Nanobody mutations at a helix and loop surface of an isochorismatase family protein

The surface covered by the binder in this study consists of helical residues and a short loop on an isochorismatase family protein from the Telluria group. It mixes hydrophobic side chains with basic ones. The binder is a nanobody (VHH) of 112 residues.

Target sequence: MMTQTIRSIAGIAPVSQLNPAATALVLIDFQNEYYDGKLPIPDGLPAARNAARLVAWADRLGMPVFHVQHVGAATGALFAAGSHAGEIHPLLAPAPHHHIVAKDRVASFAGTDLHAQLQGLGINTLIVAGLMTHMCVSTAVREARSFGASSYKVVVAADASATRDISDWNGDVVAHAGLHRATLTALHDNFADVRNTGAILELPVSAN

Starting nanobody sequence: EVQLVESGGGLVQAGGSLRLSCVASGIDISDDVLAWYRQPPGNERDWVATIFEELTFYADSVKGRFTVSRDNAKNTLYLQMNSLEPEDTATYYCWDMDNKIWGQGTLVTVSS

Backbone model:
Amino acid sequence: MMTQTIRSIAGIAPVSQLNPAATALVLIDFQNEYYDGKLPIPDGLPAARNAARLVAWADRLGMPVFHVQHVGAATGALFAAGSHAGEIHPLLAPAPHHHIVAKDRVASFAGTDLHAQLQGLGINTLIVAGLMTHMCVSTAVREARSFGASSYKVVVAADASATRDISDWNGDVVAHAGLHRATLTALHDNFADVRNTGAILELPVSAN
Amino acid sequence: EVQLVESGGGLVQAGGSLRLSCVASGIDISDDVLAWYRQPPGNERDWVATIFEELTFYADSVKGRFTVSRDNAKNTLYLQMNSLEPEDTATYYCWDMDNKIWGQGTLVTVSS
């Protein structure tokens, strides 16, 4: 079919089962700046609901949960250190056994110990959800493929991710739903297995 | 008319227990993300607990002492507060995140 993904052409099968001992849930930037701050995301609450379902599922399976948290300068305009806006949304408040990785740039892996922590736990598969789809999520998914032999299989939770309306280079507004779908389509083409939360929750789980 | 009405507040000794109720009228809260916040005297509102479906979430300051629950048949959100401390003194508000509606609050005073 002339609309096949590059992954399909290359013979890469969709993820058909999960090993909880080798899989981690990675939640990116579910922070108050996107809810009651300067960058409100229209589908932010629906995405957080689905992320909460993923966290509950991961915890039941003993799957590690990583919260990536963007920390800006204390006097900065966005995600300021110590501010309410920089705090993780209450629906996704980290449990004591969850991992928190602070970052100071768009990239989740570059400049952090995320890769080292995941390798120390024997992780080879990531389930990724977060904000914003086109920015920190897209970047993290692409980074996860760039570790050579230590690269990750990536599953993106489409409806546990969201973005906002943004003007293009001509000043025309690109609606968040279109930007979200287009970004995930680009990831699906060569970087990730993109699915809705319900499909992820139904994946067969291998013993040990 | 759409409203959330808290009740069950009052004066209680440190170490005591109290159960707050938040009754919704004019809306069905069964599928909503519901939360308790509190406002200590002279301070801003602080998040206390959230419930969504069977999932519950708590601020560090109340973990192990407070329990959020709901009864969908009664359209009511609850907060069971045990081992109360003077620092828990505040006006407690329920919040419906989906409909963006606050209750009017109920005062809890914990004496030392």
């Amino acid at each position: 079919m002339m609309t096949q993904t590059i992954r399909s052409i290359a013979g890469i099968a969709p993820v058909s089962q999960l090993n909880p001992a080798a899989t981690a849930l990675v939640l990116i930037d579910f922070q108050n700046e996107y809810y009651d701050g300067k960058l409100p995301i229209p589908d932010g609450l629906p995405a957080a609901r689905n992320a909460a379902r993923l966290v509950a599922w991961a915890d039941r399976l003993g799957m590690p949960v990583f919260h990536v948290q963007h920390v800006g300068a204390a006097t900065g305009a966005l995600f300021a250190a110590g501010s309410h806006a920089g705090e993780i949304h209450p629906l996704l408040a980290p449990a004591p056994h969850h991992h928190i990785v602070a970052k100071d740039r768009v990239a989740s892996f570059a400049g952090t110990d995320l890769h080292a922590q995941l390798q120390g736990l024997g992780i080879n598969t990531l389930i990724v959800a977060g904000l914003m789809t086109h920015m920190c999520v897209s970047t993290a998914v692409r980074e996860a493929r760039s570790f050579g032999a230590s690269s990750y299989k990536v599953v993106v939770a489409a409806d546990a991710s969201a973005t906002r309306d943004i003007s293009d280079w001509n000043g025309d507004v690109v609606a968040h739903a279109g930007l979200h779908r287009a970004t995930l389509t680009a990831l699906h083409d060569n970087f990730a297995d993109v699915r809705n939360t319900g499909a992820i929750l139904e994946l067969p789980v291998s013993a040990n | 008319e759409v409203q959330l009405v808290e009740s069950g507040g009052g004066l209680v000794q440190a170490g005591g227990s109290l159960r707050l109720s938040c009754v919704a009228s004019g809306i069905d809260i069964s599928d909503d993300v519901l939360a308790w916040y509190r406002q200590p005297p002279g301070n801003e509102r602080d998040w206390v607990a959230t419930i969504f479906e069977e999932l519950t979430f708590y601020a560090d300051s109340v973990k192990g002492r407070f329990t959020v629950s709901r009864d969908n048949a009664k359209n009511t959100l609850y907060l069971q507060m045990n081992s109360l401390e003077p620092e828990d003194t505040a006006t407690y508000y329920c919040w419906d995140m989906d409909n963006k509606i606050w209750g009017q609050g109920t005062l809890v005073t914990v004496s030392s």

Residues are numbered sequentially along each chain, not by an antibody scheme. The helical part of the target surface includes Tyr35, Leu45, Arg49, Ala52 and Arg53, and the loop runs through His89, Pro90, Leu91, Leu92 and Ala93. All structures and outcomes here are computed, with effects judged at the predicted interface, and none is measured.

Each step makes one mutation in the parent sequence, meaning the best design so far, and is compared with it. The first parent is the starting nanobody, which the prediction cannot place reliably on the target.

Step 1 makes D98Q in CDR3, and predicted affinity falls. The mutation exchanges a negative charge for a longer, neutral amide. Neither sequence has a dependable binding geometry, so the loss cannot be traced to a contact, and Asp98 stays.

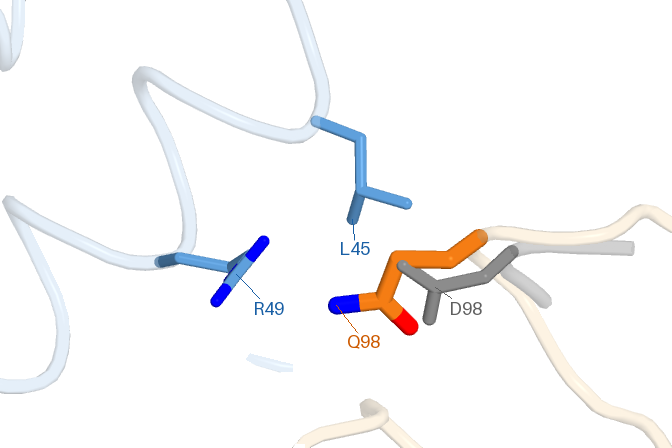
D98Q near target Leu45 and Arg49, with the old side chain in gray, the new one in orange and target residues in blue, as in all the close-ups. Here and below, any dashes link polar atoms that lie close in one sampled model; only those that persist from model to model count as bonds in the text.

Step 2 makes F52E in CDR2, which underperforms in silico. An aromatic ring gives way to a carboxylate, which is more costly to bury. The nanobody's placement remains uncertain, leaving the cause open.

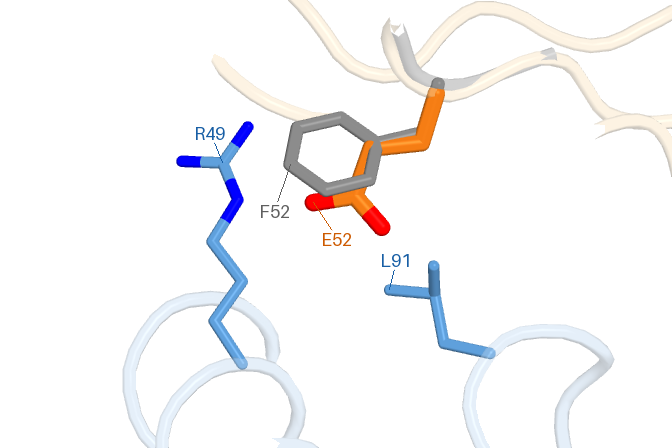
F52E with target Arg49 and Leu91, the old binder laid onto the new pose.

Step 3, F52Y, is predicted to impair binding. Tyrosine retains the ring and adds only a hydroxyl, but there is again no trustworthy interface against which to interpret the change.

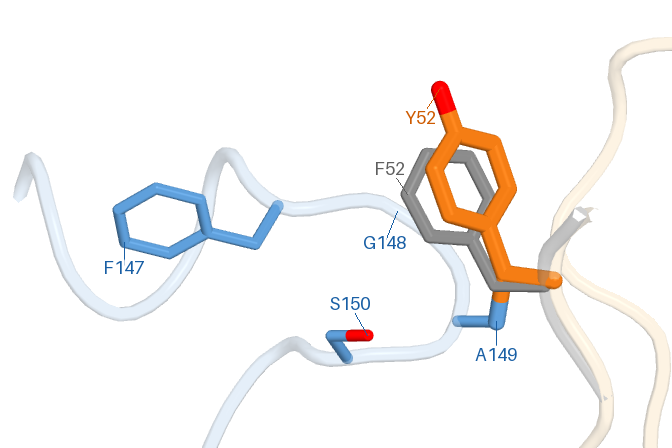
F52Y with target Phe147, Gly148, Ala149 and Ser150, the old binder laid onto the new pose.

Step 4, F52L, gives a predicted loss. Leucine is hydrophobic like phenylalanine but smaller and not flat. This model is also too uncertain to explain the result, and the parent sequence keeps Phe52.

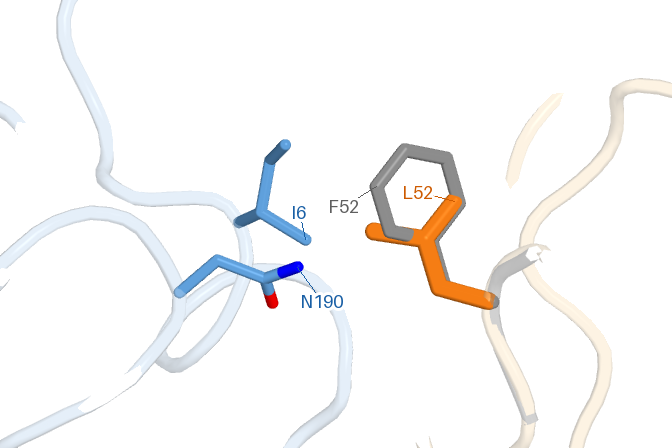
F52L with target Ile6 and Asn190, the old binder laid onto the new pose.

Step 5 makes F57N in CDR2, and the modelled interaction gets stronger. The nanobody, unsettled with Phe57, now takes a defined position. Asn57 hydrogen bonds to the backbone of target Pro90 and Leu91 and rests against Ala93. A short amide can donate hydrogen bonds to exposed backbone carbonyls, which a phenyl ring cannot, and this plausibly anchors CDR2 on the loop. F57N enters the parent sequence.

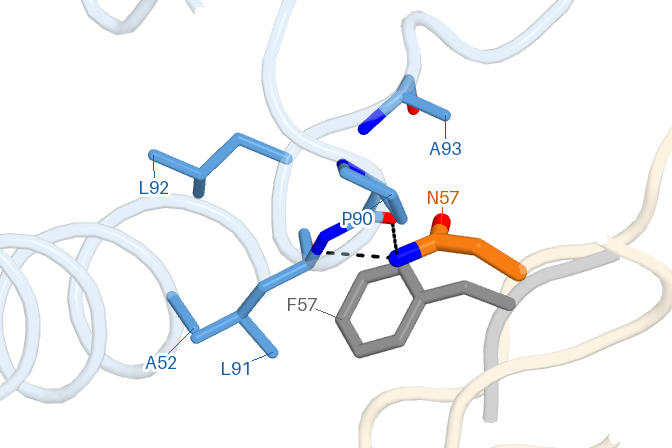
F57N beside target Ala52, Pro90, Leu91, Leu92 and Ala93.

Step 6 makes N57Y, and predicted affinity falls sharply. The backbone hydrogen bonds of Asn57 and its contact with target Ala93 give way to a complex with no reliable arrangement. Tyrosine has a polar group, but it lies at the far end of a bulky ring and is probably a poor substitute for the compact amide. Asn57 is retained.

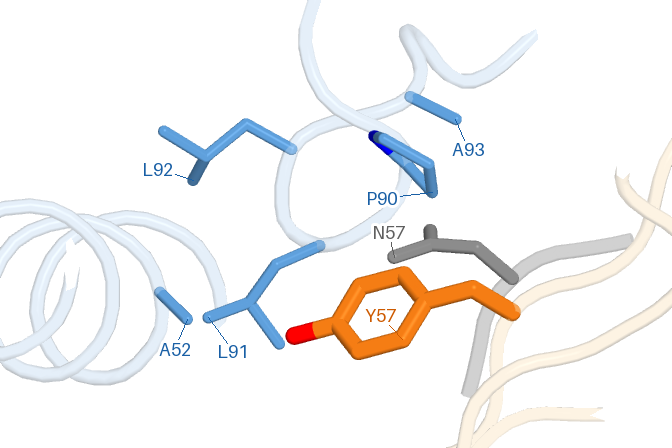
N57Y beside target Ala52, Pro90, Leu91, Leu92 and Ala93.

Step 7, M97E in CDR3, produces a large predicted gain. Met97 lies against target Leu45 and His89, whereas Glu97 keeps the Leu45 contact and forms a hydrogen bond to His89. Elsewhere in the binder, Val33 of CDR1 comes into contact with Leu45, while framework Trp47 loses touch with target Ala93. Glutamate appears to suit the position because its methylene groups can lie along the leucine while its carboxylate engages the histidine ring. The parent sequence now carries F57N/M97E.

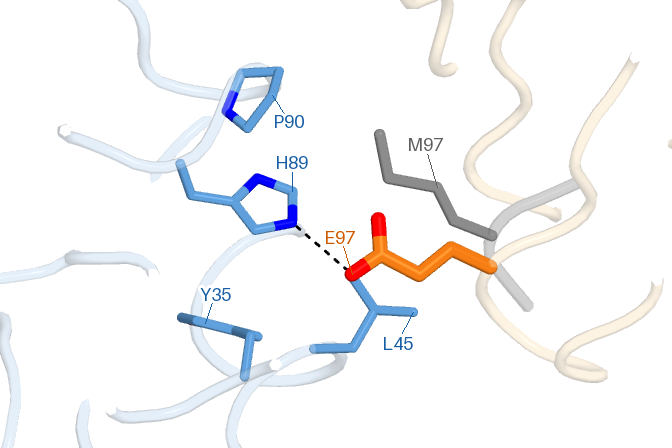
M97E among target Tyr35, Leu45, His89 and Pro90.

Step 8 makes T50E in CDR2, and the modelled interaction gets much weaker. Thr50 sits against target Leu91, but with Glu50 the nanobody no longer docks convincingly. A longer, charged side chain probably fits badly against this leucine, where it would shed water with no evident polar partner in return. Thr50 stays.

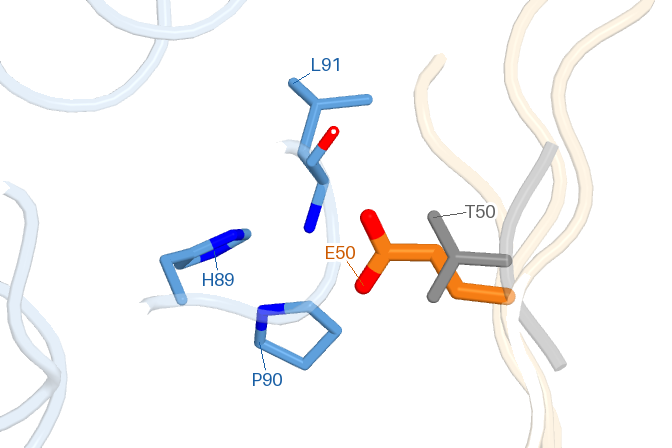
T50E next to target His89, Pro90 and Leu91.

Step 9, E97A, underperforms by a wide margin in silico. Alanine removes both the carbon chain that meets target Leu45 and the carboxylate that bonds to His89, and the placement becomes uncertain. Because both features go at once, this step does not separate their contributions. Glu97 is kept.

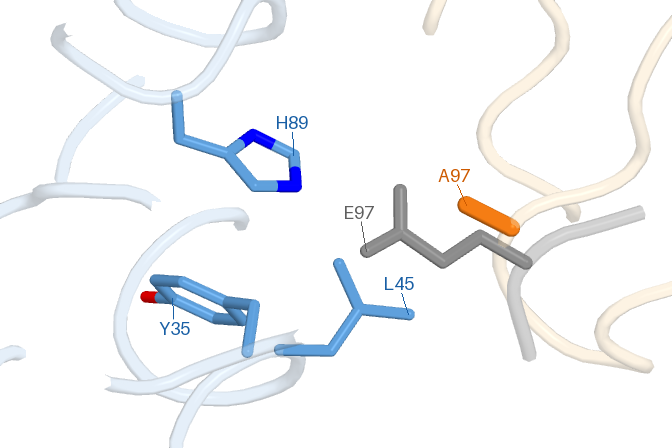
E97A among target Tyr35, Leu45 and His89.

Step 10 makes D98E and leaves predicted affinity essentially unchanged. Asp98 and Glu98 each touch target Leu45 and form a salt bridge with Arg49. The flexible arginine can presumably accommodate the extra methylene, so either acid serves. With nothing gained, the parent sequence keeps Asp98.

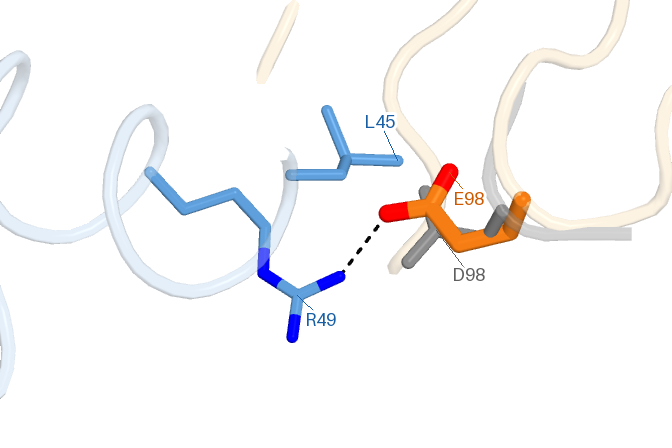
D98E near target Leu45 and Arg49.

Step 11 repeats N57Y, now with Glu97 present, and gives a predicted loss. This time the complex stays defined. Tyr57 hydrogen bonds to the backbone of target Leu91 and leans on that residue, but it lacks the Pro90 hydrogen bond and Ala93 contact made by Asn57. Binder Thr50 also loses its contact with Leu91, suggesting that the ring disturbs the local fit. Glu97 may be what makes the loss milder than in step 6. Asn57 stays.

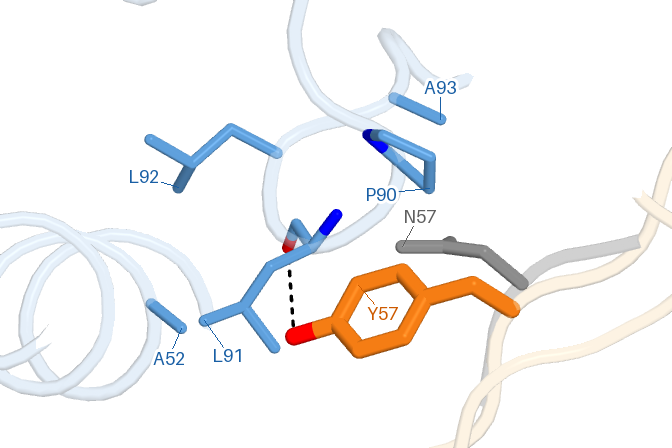
N57Y in the Glu97 background, with target Ala52, Pro90, Leu91, Leu92 and Ala93.

Step 12, E97L, is predicted to impair binding severely. Leucine could in principle pack with target Leu45, but it cannot replace the hydrogen bond from Glu97 to His89, and no dependable geometry emerges. Since methionine does support a defined complex, a long, unbranched shape may matter here along with the polar tip. The mutation is discarded.

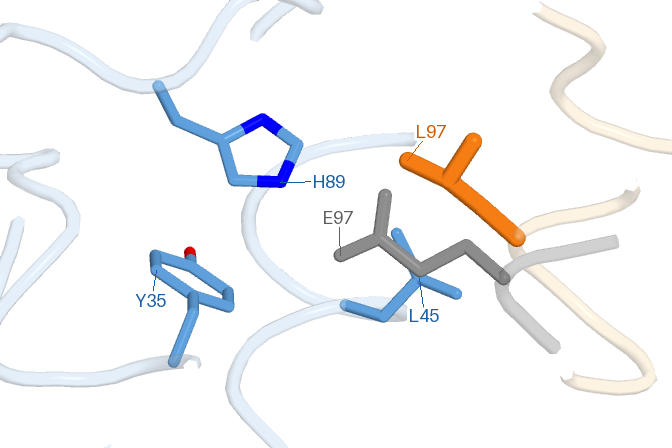
E97L among target Tyr35, Leu45 and His89.

Step 13 makes D98R, and the modelled interaction gets weaker. Asp98 touches target Leu45 and pairs with Arg49, whereas Arg98 only grazes them. Reversing the charge removes the salt bridge and brings a positive group toward a positive one, which likely accounts for the loss. Asp98 remains.

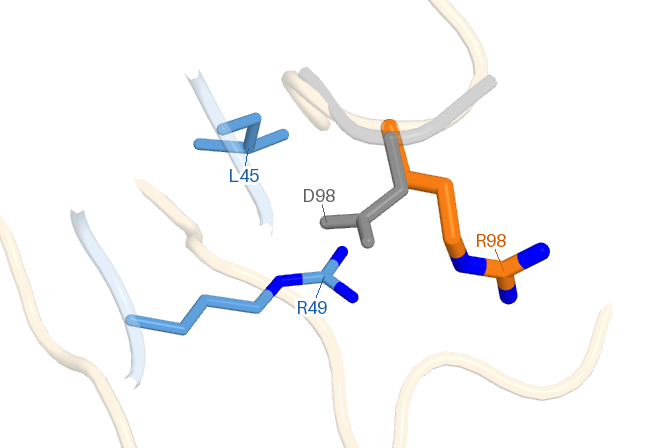
D98R near target Leu45 and Arg49.

Step 14, F52W, outperforms the parent sequence in silico. Phe52 lies against target Arg49, Arg53 and Leu91, and Trp52 retains these contacts while extending to Ala52. Binder Leu55 gives up its own contact with that alanine. The broader indole probably fills the space between helix and loop more completely, and aromatic faces pair well with arginine side chains. This reading is consistent with the earlier losses for glutamate, leucine and tyrosine, none of which offers a larger ring system, although those results come from a parent with no settled position. The parent sequence becomes F52W/F57N/M97E.

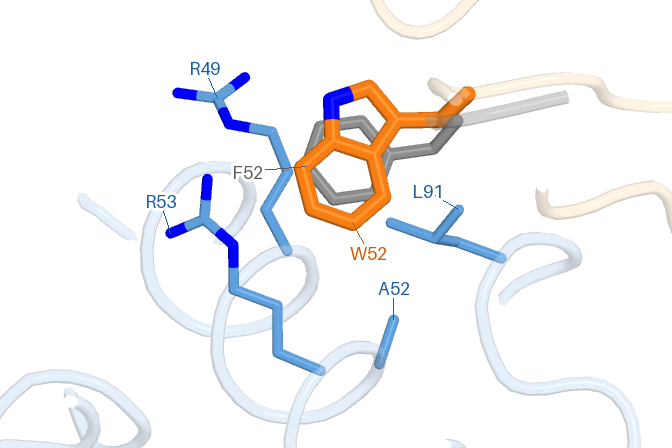
F52W against target Arg49, Ala52, Arg53 and Leu91.

Step 15 makes E53R in CDR2, with no appreciable change in predicted affinity. Glu53 forms a salt bridge with target Arg53, and the mutation puts a like charge close to that arginine instead. Binder Leu55 regains contact with target Ala52, while Trp52 loses contact with Leu91. The contacts do not readily explain the neutral result, though a salt bridge exposed to solvent can contribute little. Glu53 is kept.

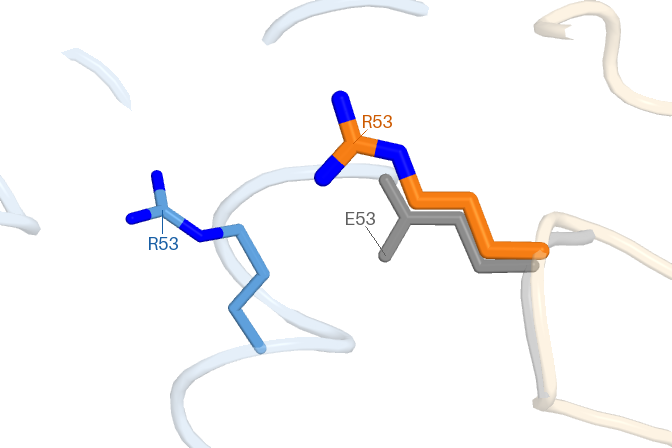
E53R facing target Arg53.

Step 16, D98L, brings a large predicted loss. The salt bridge from Asp98 to target Arg49 disappears, and Leu98 makes only glancing contact with Leu45. The nearby leucine evidently offers too little hydrophobic packing to compensate for the lost charge pair. Asp98 stays.

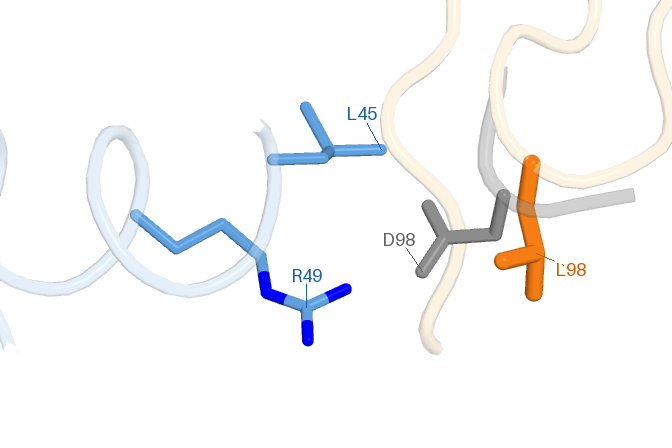
D98L near target Leu45 and Arg49.

Step 17 repeats E97L, now with Trp52 present, and predicted affinity falls steeply. Glu97 in this parent touches target Leu45 and His89 and hydrogen bonds to the histidine, while the Leu97 variant cannot be positioned with confidence. The larger ring in CDR2 apparently cannot make up for losing this CDR3 anchor, and Glu97 is retained.

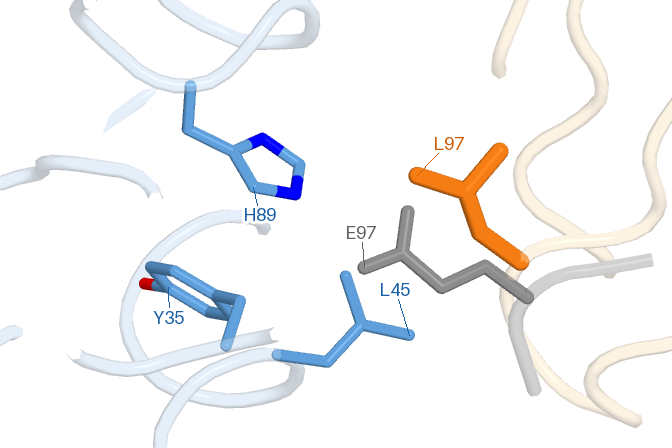
E97L in the Trp52 background, with target Tyr35, Leu45 and His89.

Step 18 makes D98S, and the modelled interaction gets weaker. Ser98 scarcely reaches target Leu45 or Arg49, and the salt bridge made by Asp98 is gone. Serine is polar, but short and uncharged. Negative charge seems to be the relevant property, since glutamate alone matches aspartate while glutamine, arginine, leucine and serine all fall short. The parent sequence is unchanged.

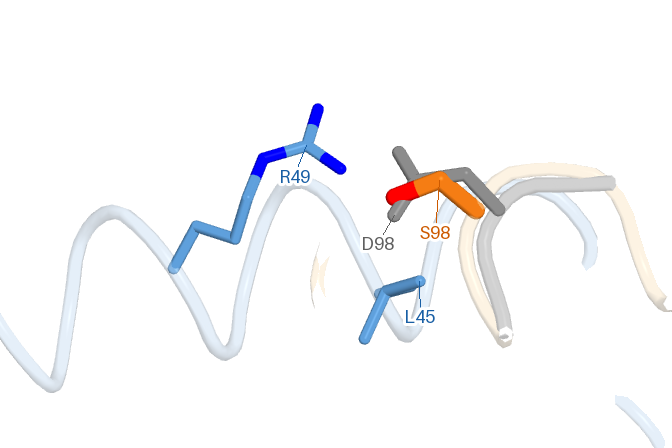
D98S near target Leu45 and Arg49.

The best design overall is the one from step 14, carrying F52W/F57N/M97E. It far outperforms the starting nanobody in silico and has a confidently predicted interface.

Final nanobody sequence: EVQLVESGGGLVQAGGSLRLSCVASGIDISDDVLAWYRQPPGNERDWVATIWEELTNYADSVKGRFTVSRDNAKNTLYLQMNSLEPEDTATYYCWDEDNKIWGQGTLVTVSS

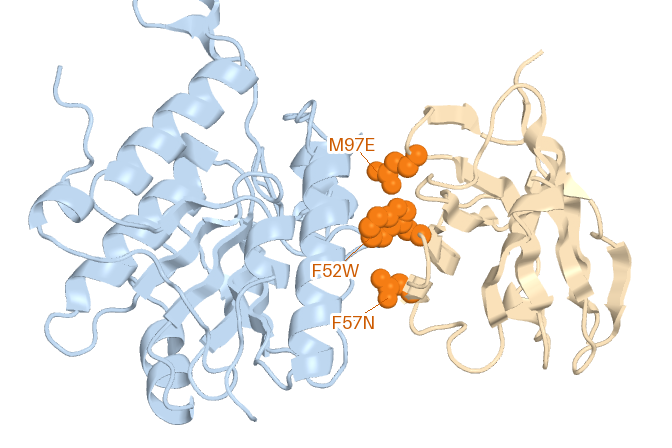
The whole final complex, with the target in pale blue, the binder in pale orange and the side chains that differ from the start as orange spheres.

On this target, the predictions favor polar anchors around a hydrophobic patch. Binder position 57 is best served by a compact amide, with asparagine bonding to the backbone of target Pro90 and Leu91. Position 97 favors glutamate, long enough to lie against Leu45 and able to hydrogen bond to His89. Position 98 calls for either aspartate or glutamate to pair with Arg49. At position 52, the broad ring of tryptophan does best, spanning target Arg49, Ala52, Arg53 and Leu91.

Other binder residues complete the modelled packing: Val33 meets target Leu45, Arg49 and Leu91, Thr50 meets Leu91, and Trp47 meets Pro90 and Ala93 in the final complex. Of these, only Thr50 is tested by mutation. The salt bridge from binder Glu53 to target Arg53 appears dispensable. The predictions argue against phenylalanine or tyrosine at position 57, alanine or leucine at 97, neutral or positive side chains at 98, and glutamate at 50.